# Changing a minibinder against a phosphate ABC transporter substrate-binding protein

The target is a phosphate ABC transporter substrate-binding protein from Pseudomonadota, or possibly one domain of it.

Target sequence: MPVRRLLLLCLISWLLVQPAAEVRAELVVVVNARCGVAAMTRNEVVNLFFGRTRQFFNGVEAQPVDMLDSHPDRARFYNALLGKDLSEINAYWSRQVFSGRMQPPTKLGSPEEVLKWVVSHPGGIGFVELSKADARVRVVYELAP

Starting minibinder: SFLNGYEFTADELEDLADFALESGDEVLMQTFIRVMQEYLKKYGDDERLQEIYRDFLRRYAEQ

The two are predicted to dock like this:
């Protein structure tokens, strides 16, 4: 086999073996499909998750859920939403607790637990990777990767 | 555990010391003292907690 044909076969094999670039999965905010909310603004999401507002715009009471600090989605969510790290988020909540103003949302350990919470609570709202969302919930806000 | 079941980390306690002092709120400063006394009762040999409390008490006395 001539050297030129062998080099061509090696180049084709090299192209076929290139590792796919890893694409970070998009995070989305999901709500109970029956809460009557189709979309949210960034500010509405921030205000609900930080306990500044207690209702969706349509008057339904929101029941937000967070992730454990150990789950990578938590750091990704607040960084994408606000450009803040978890130490900043935890400082906010520690001050609210210390001053007797508010308690933080319940923290869950997995996307499936988040989906179950959102489905089981009429005002349920949480965040998961888009690939994990299914017909049980409604996507109302998309976070940039 | 101490306030409504919330467990503060040492980093959070250090931030709360500054928060209480900067607030000028005597109730918050007294609340911080009670919190630190409970943590030092439970974790009495922790040098960082001792320093957080000692530094707070010094700064509080300067109020």
């Amino acid at each position: 086999m001539p050297v030129r044909r062998l080099l061509l076969l090696c180049l084709i094999s090299w192209l076929l073996v290139q590792p796919a670039a890893e694409v970070r999965a998009e995070l989305v905010v999901v709500v109970n499909a029956r809460c009557g909310v189709a979309a949210m603004t960034r500010n509405e999401v921030v205000n609900l998750f930080f306990g500044r507002t207690r209702q969706f715009f349509n008057g339904v009471e929101a029941q937000p859920v967070d992730m454990l600090d150990s789950h990578p989605d938590r750091a990704r969510f607040y960084n994408a939403l606000l450009g803040k790290d978890l130490s900043e988020i935890n400082a906010y909540w520690s001050r609210q607790v210390f001053s007797g103003r508010m308690q933080p949302p319940t923290k869950l350990g997995s996307p499936e637990e988040v989906l179950k919470w959102v489905v089981s609570h009429p005002g349920g709202i949480g965040f998961v990777e888009l690939s994990k969302a299914d017909a049980r919930v409604r996507v109302v806000y998309e976070l940039a990767p | 555990s101490f306030l409504n079941g919330y467990e503060f980390t040492a980093d959070e306690l250090e931030d709360l010391a500054d928060f209480a002092l900067e607030s000028g709120d005597e109730v918050l400063m007294q609340t911080f003292i009670r919190v630190m006394q409970e943590y030092l009762k439970k974790y009495g040999d922790d040098e960082r907690l001792q320093e957080i409390y000692r530094d707070f008490l010094r700064r509080y006395a300067e109020q």

All structures and effects on binding here are computed, with a model scoring each interface, and none is measured.

## 1. Y6->S + E12->Q

Predicted affinity decreases sharply. In the starting design, the binder's loop residue Y6 rests against the target's S94, V97 and P104, while E12, in the binder's first helix, also meets S94. Serine gives up a broad ring and glutamine removes a charge. The mutant cannot be placed reliably on the target, and the starting design remains the running best.

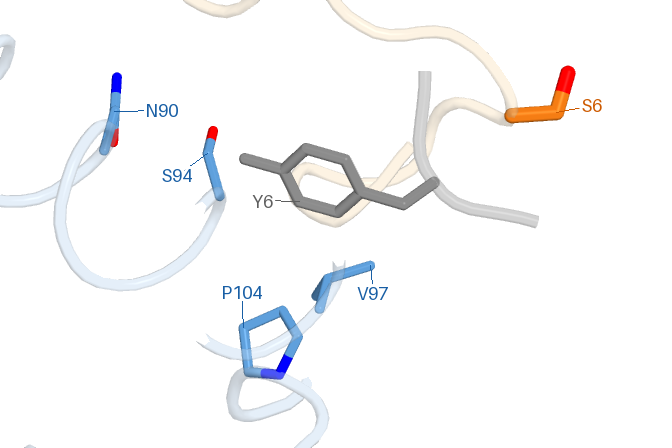
Y6->S beside target N90, S94, V97 and P104, with the old side chain gray, the new one orange and target residues blue. These views use one predicted model apiece and draw its polar contacts as dashes; the text goes by what most predictions agree on, which may be fewer bonds.

## 2. L3->E + Y6->Q

This pair is predicted to be strongly deleterious. The binder's L3 normally lies against target F98, so both changes put polar groups where the loop covers largely nonpolar surface. Burying such groups costs favorable interactions with water, which may be why no dependable binding mode emerges.

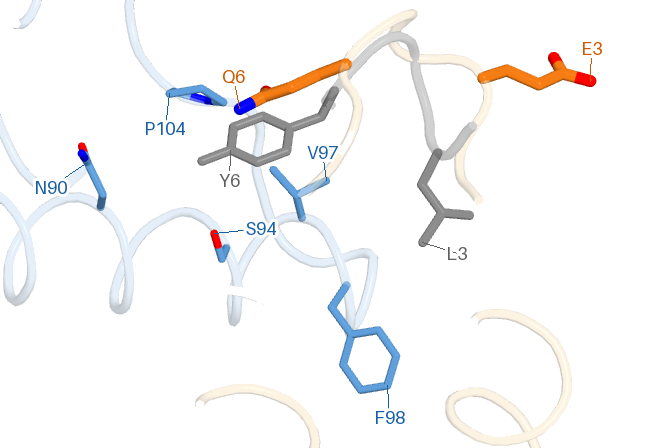
L3->E and Y6->Q near target S94, V97, F98 and P104.

## 3. D15->N + L16->N

The mutant is a poorer predicted binder. In the binder's first helix, D15 forms a salt bridge with target R95, and L16 nestles against R95 and F98. Two asparagines remove both the negative charge and the greasy surface. Either loss could matter, and the mutant's position on the target is uncertain.

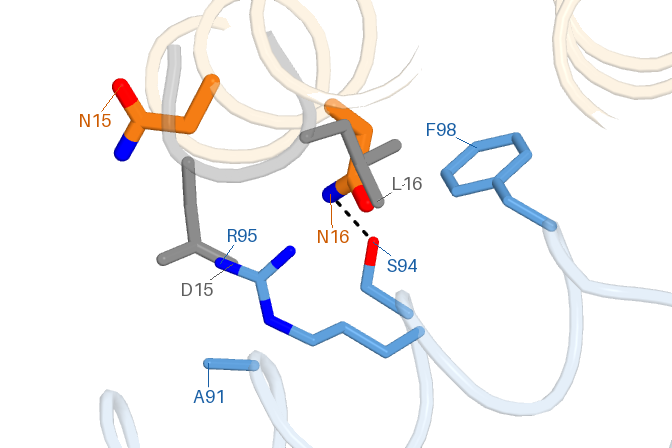
D15->N and L16->N with target A91, S94, R95 and F98.

## 4. A20->F + F32->V

Predicted affinity decreases. The binder's A20, in the first helix, and F32, in the second, both touch target F98 from the start. The changes add a ring at one site and remove one at the other, but hydrophobic bulk is apparently not so easily moved around. The model finds no convincing complex.

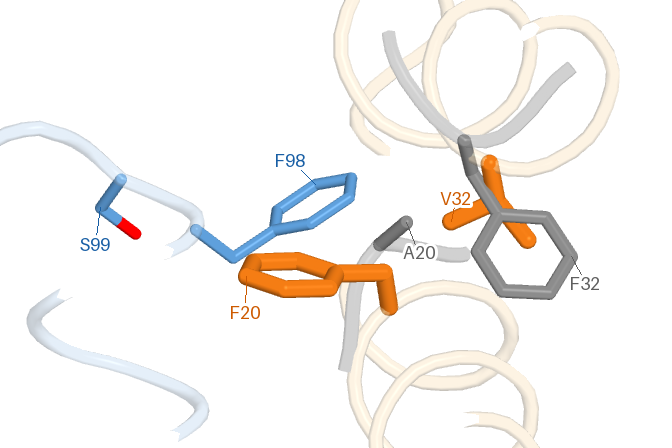
A20->F and F32->V near target F98 and S99.

## 5. F8->L + F32->Y

By the score, this mutant is far inferior. The binder's loop residue F8 spans target S94, V97 and F98, and leucine offers a smaller, less flat surface. Tyrosine at binder position 32 adds a hydroxyl that would need a partner if buried. Both changes look conservative, yet together they leave the binding mode unresolved.

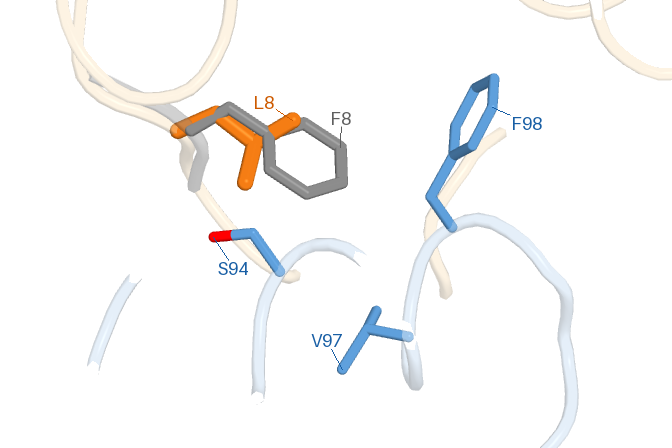
F8->L beside target S94, V97 and F98.

## 6. D15->W + A20->G

These changes are predicted to be very harmful. Tryptophan cannot reproduce the binder's salt bridge to target R95. Glycine removes the methyl group that meets target F98 and also tends to destabilize helices. With no trustworthy model of the complex, both explanations remain inferences.

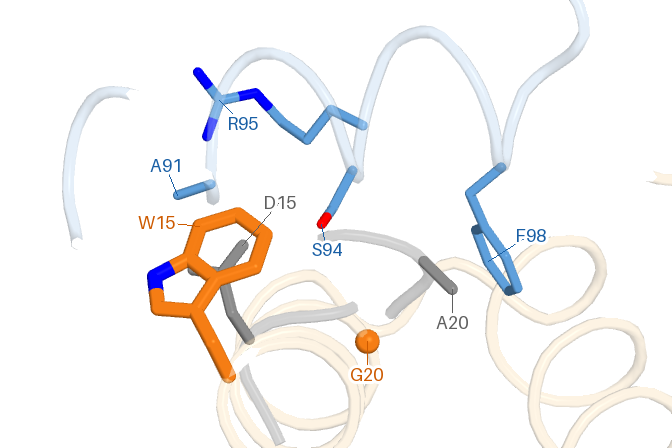
D15->W and A20->G with target A91, S94, R95 and F98.

## 7. D15->W + T31->Y

Predicted affinity decreases steeply. The charge facing target R95 is again removed, and T31, a small residue in the binder's second helix that touches target F98, becomes a large ring. The mutant has no well-defined placement. Because D15->W is present, this says little about tyrosine alone.

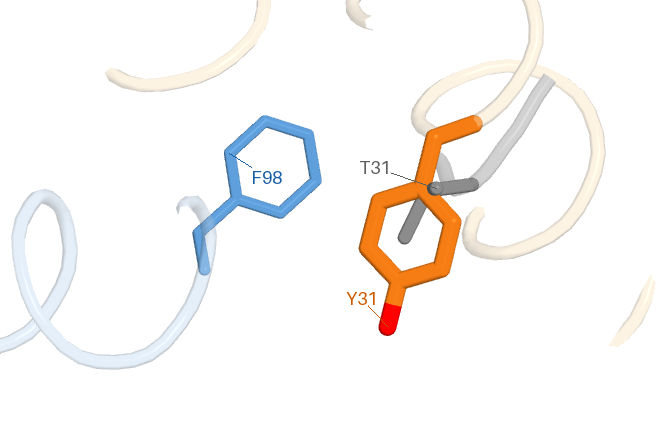
T31->Y next to target F98.

## 8. E12->T + T31->L

The result is a much poorer predicted binder. Threonine shortens and neutralizes the binder side chain that reaches target S94, while leucine adds nonpolar bulk beside target F98. Leucine might seem a natural neighbor for a ring, but the pair yields no reliable complex, and the two effects cannot be separated.

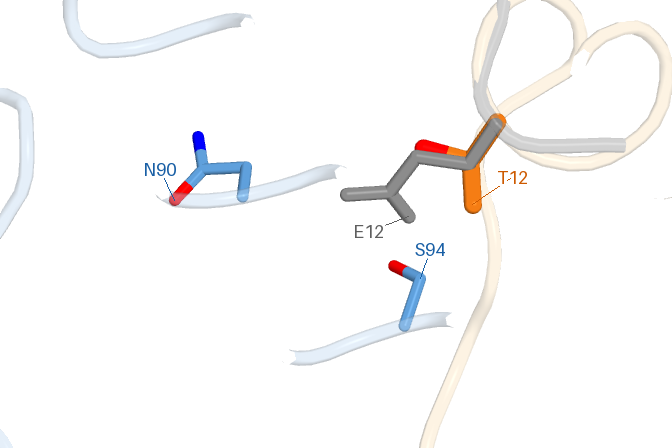
E12->T near target N90 and S94.

## 9. L3->F + Y60->K

Predicted affinity increases greatly, and both changes enter the running best. Where the binder's L3 reached only target F98, F3 covers both V97 and F98. Position 60, in the binder's third helix, has no consistent target contact as either tyrosine or lysine.

The wider nonpolar contact is a plausible explanation, although an indirect contribution from K60 cannot be excluded. The gain comes even as binder Y6, A20 and L28 lose their contacts with target S94, F98 and S99, respectively.

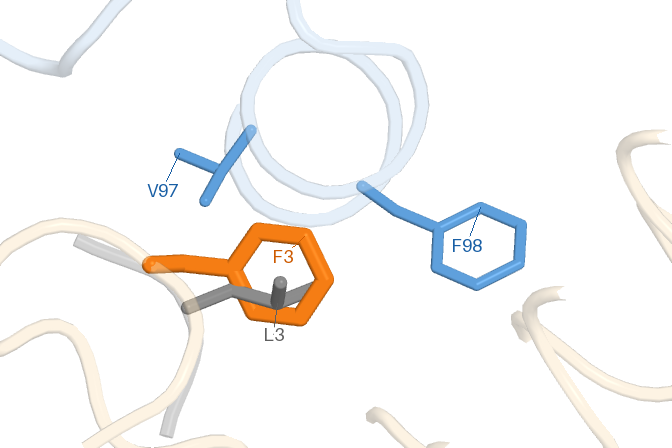
L3->F against target V97 and F98.

## 10. V35->H

This single change is predicted to be highly deleterious. V35, in the binder's second helix, only grazes target F98, and histidine makes no persistent contact with the target. So small a lost contact hardly explains the outcome. A polar ring may instead disturb the binder's own nonpolar packing.

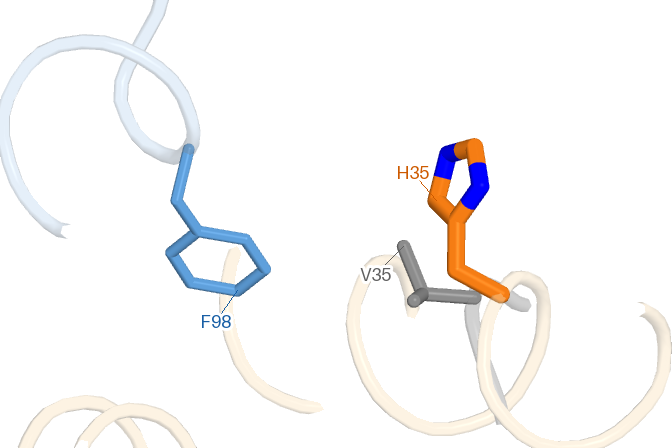
V35->H near target F98.

## 11. L28->M

The change is predicted to be beneficial and joins the running best. Leucine and methionine at this position in the binder's second helix both lie against target F98, so the contacts alone do not explain the gain. Methionine is unbranched and more flexible, which may let it fit the ring more closely.

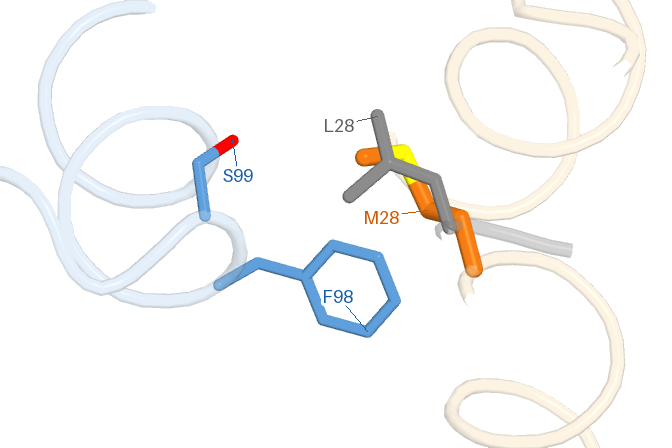
L28->M beside target F98 and S99.

## 12. E12->D + M28->L

The mutant is markedly inferior by the score. Binder D12 still meets target S94, and L28 still meets target F98. Undoing the methionine change presumably accounts for part of the loss. Its size suggests that the shorter acid at position 12 costs something too, though the contacts do not show why.

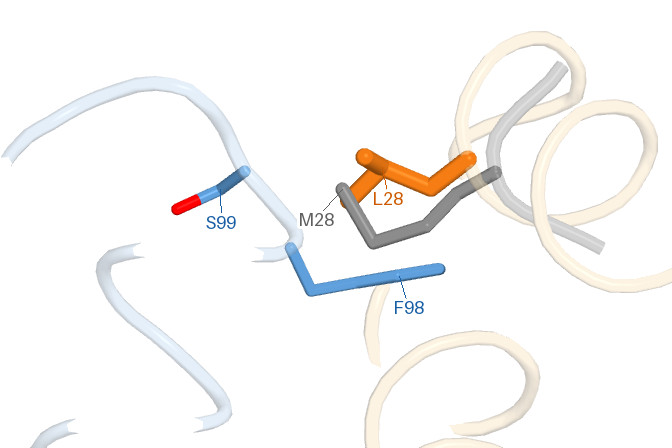
M28->L beside target F98 and S99.

## 13. D15->A + F32->L

Predicted affinity decreases substantially. The binder's salt bridge to target R95 disappears, leaving A15 just brushing target A91. Binder L32 keeps contact with target F98, but F19 loses its contact with that ring, while L16 gains one with target S94. Both the missing charge pair and the rearranged packing could contribute.

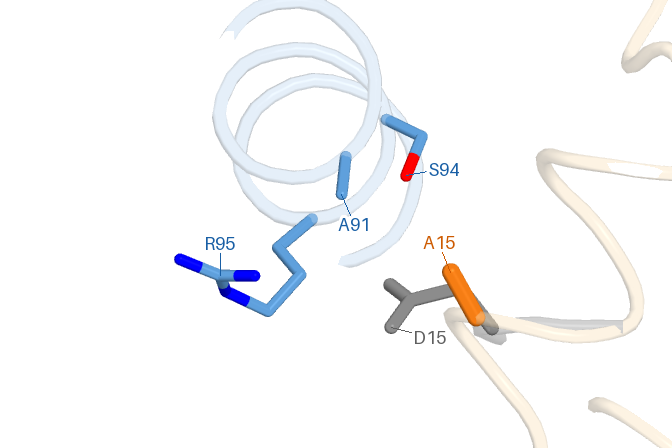
D15->A with target A91, S94 and R95.

## 14. Y6->F + F19->V

Together these changes are predicted to be very harmful. Binder F6 keeps the tyrosine's contacts with target V97 and P104 and adds S94. In the first helix, F19 bridges target R95 and F98, whereas V19 reaches only R95. Uncovering F98 is the more visible cost, but loss of the tyrosine hydroxyl may also matter.

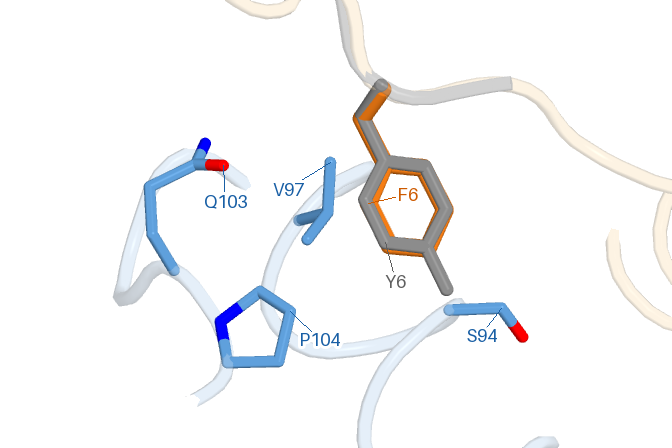
Y6->F among target S94, V97, Q103 and P104.

## 15. L16->F

This mutant is a far poorer predicted binder. The binder's L16 fits against target R95 and F98, and with phenylalanine there the model no longer settles on a binding mode. The ring is probably too bulky. Taken with the earlier mutant containing L16->N, this suggests a site that needs both nonpolar character and the right size.

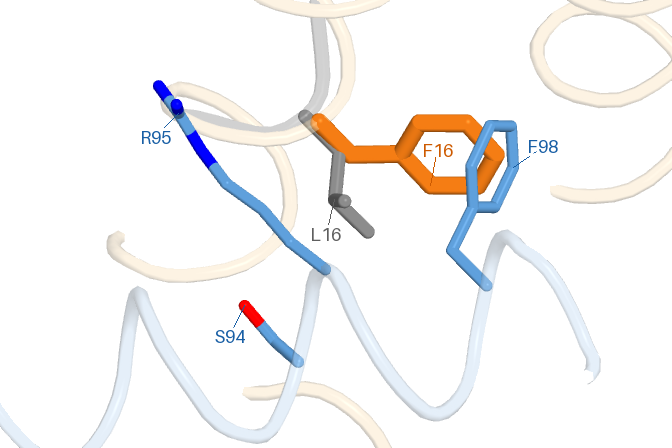
L16->F, with the mutant laid onto the earlier design's pose, near target S94, R95 and F98.

## 16. N4->G + T31->R

The pair is predicted to be helpful, and both changes pass into the running best. Binder R31 keeps the threonine's contact with target F98 and adds a hydrogen bond to that residue's backbone. Arginine combines a long nonpolar stem with a hydrogen-donating tip, a reach that neither tyrosine nor leucine offers in the same way.

In the binder's loop, G4 only skims target Q103, as N4 did, but the backbone of neighboring F3 now forms a hydrogen bond with Q103. Glycine's flexibility may allow this adjustment. Neither change is tested alone, so neither can claim the gain.

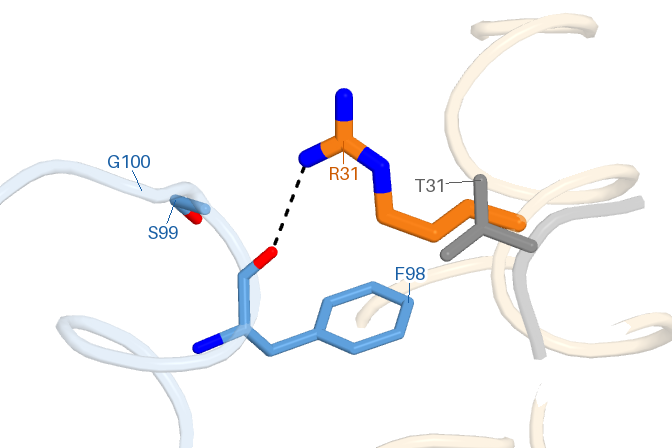
T31->R with target F98, S99 and G100.

## 17. V35->L

This change is predicted to be neutral, and the running best keeps valine. Binder L35 makes fuller contact with target F98 than V35 does, yet brings no clear benefit. Set beside the histidine result, this suggests that the position needs an aliphatic side chain more than it needs extra contact.

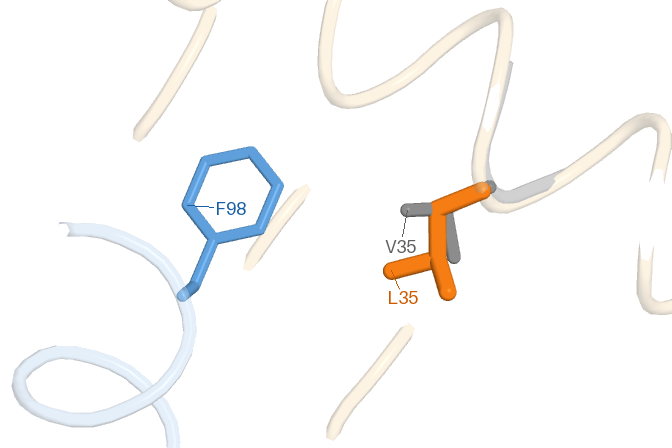
V35->L next to target F98.

## 18. F3->S + D15->Q

Predicted affinity decreases heavily. Binder S3 retains the backbone hydrogen bond to target Q103 but loses the ring's contacts with V97 and F98. Binder Q15 gives up the salt bridge to target R95 and only lightly touches A91. The surviving backbone bond apparently cannot make up for these side-chain losses.

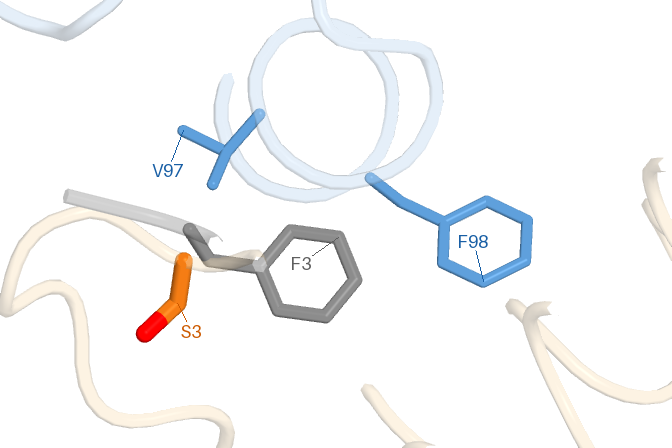
F3->S beside target V97 and F98.

## The best design and what the predictions favor

The best design overall is mutant 16, which carries L3->F + N4->G + L28->M + T31->R + Y60->K. It is far superior to the starting design by the score, and its interface is modelled with confidence.

Final sequence: SFFGGYEFTADELEDLADFALESGDEVMMQRFIRVMQEYLKKYGDDERLQEIYRDFLRRKAEQ

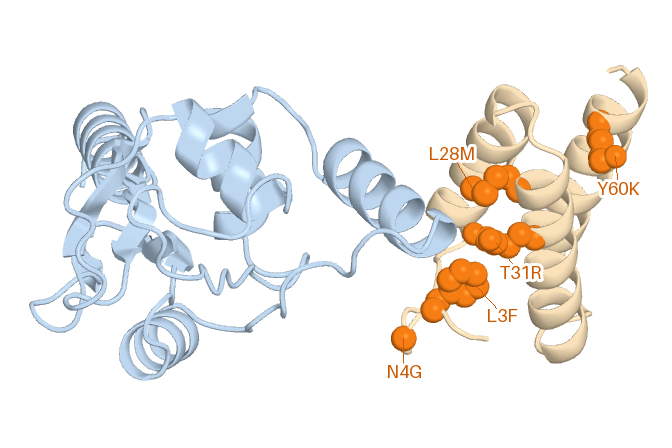
The final complex, with the target pale blue, the binder pale orange and side chains that differ from the start shown as orange spheres.

Above all, the predictions favor a close-fitting, largely nonpolar enclosure for target F98, built from binder F3, F8, L16, F19, M28, R31 and F32. Aromatic rings at loop positions 3, 6 and 8 cover target V97, with Y6 also reaching S94 and P104. Single changes give the firmest guidance: leucine over phenylalanine at binder position 16, methionine over leucine at 28, and valine or leucine over histidine at 35.

Around this center, the favored polar contacts are binder D15 paired with target R95, R31 bonded to the backbone of target F98, and the backbone of F3 bonded to target Q103, with glycine at position 4. Glutamate is retained at binder position 12, beside target S94. Every mutant that replaces D15 or E12 is a poorer predicted binder, though each also carries a second change.

The predictions argue against polar replacements for the loop's hydrophobic residues, against shrinking the rings around target F98, and against removing the charge opposite target R95. They also caution against adding bulk for its own sake, since a larger side chain appears useful only where there is room for it.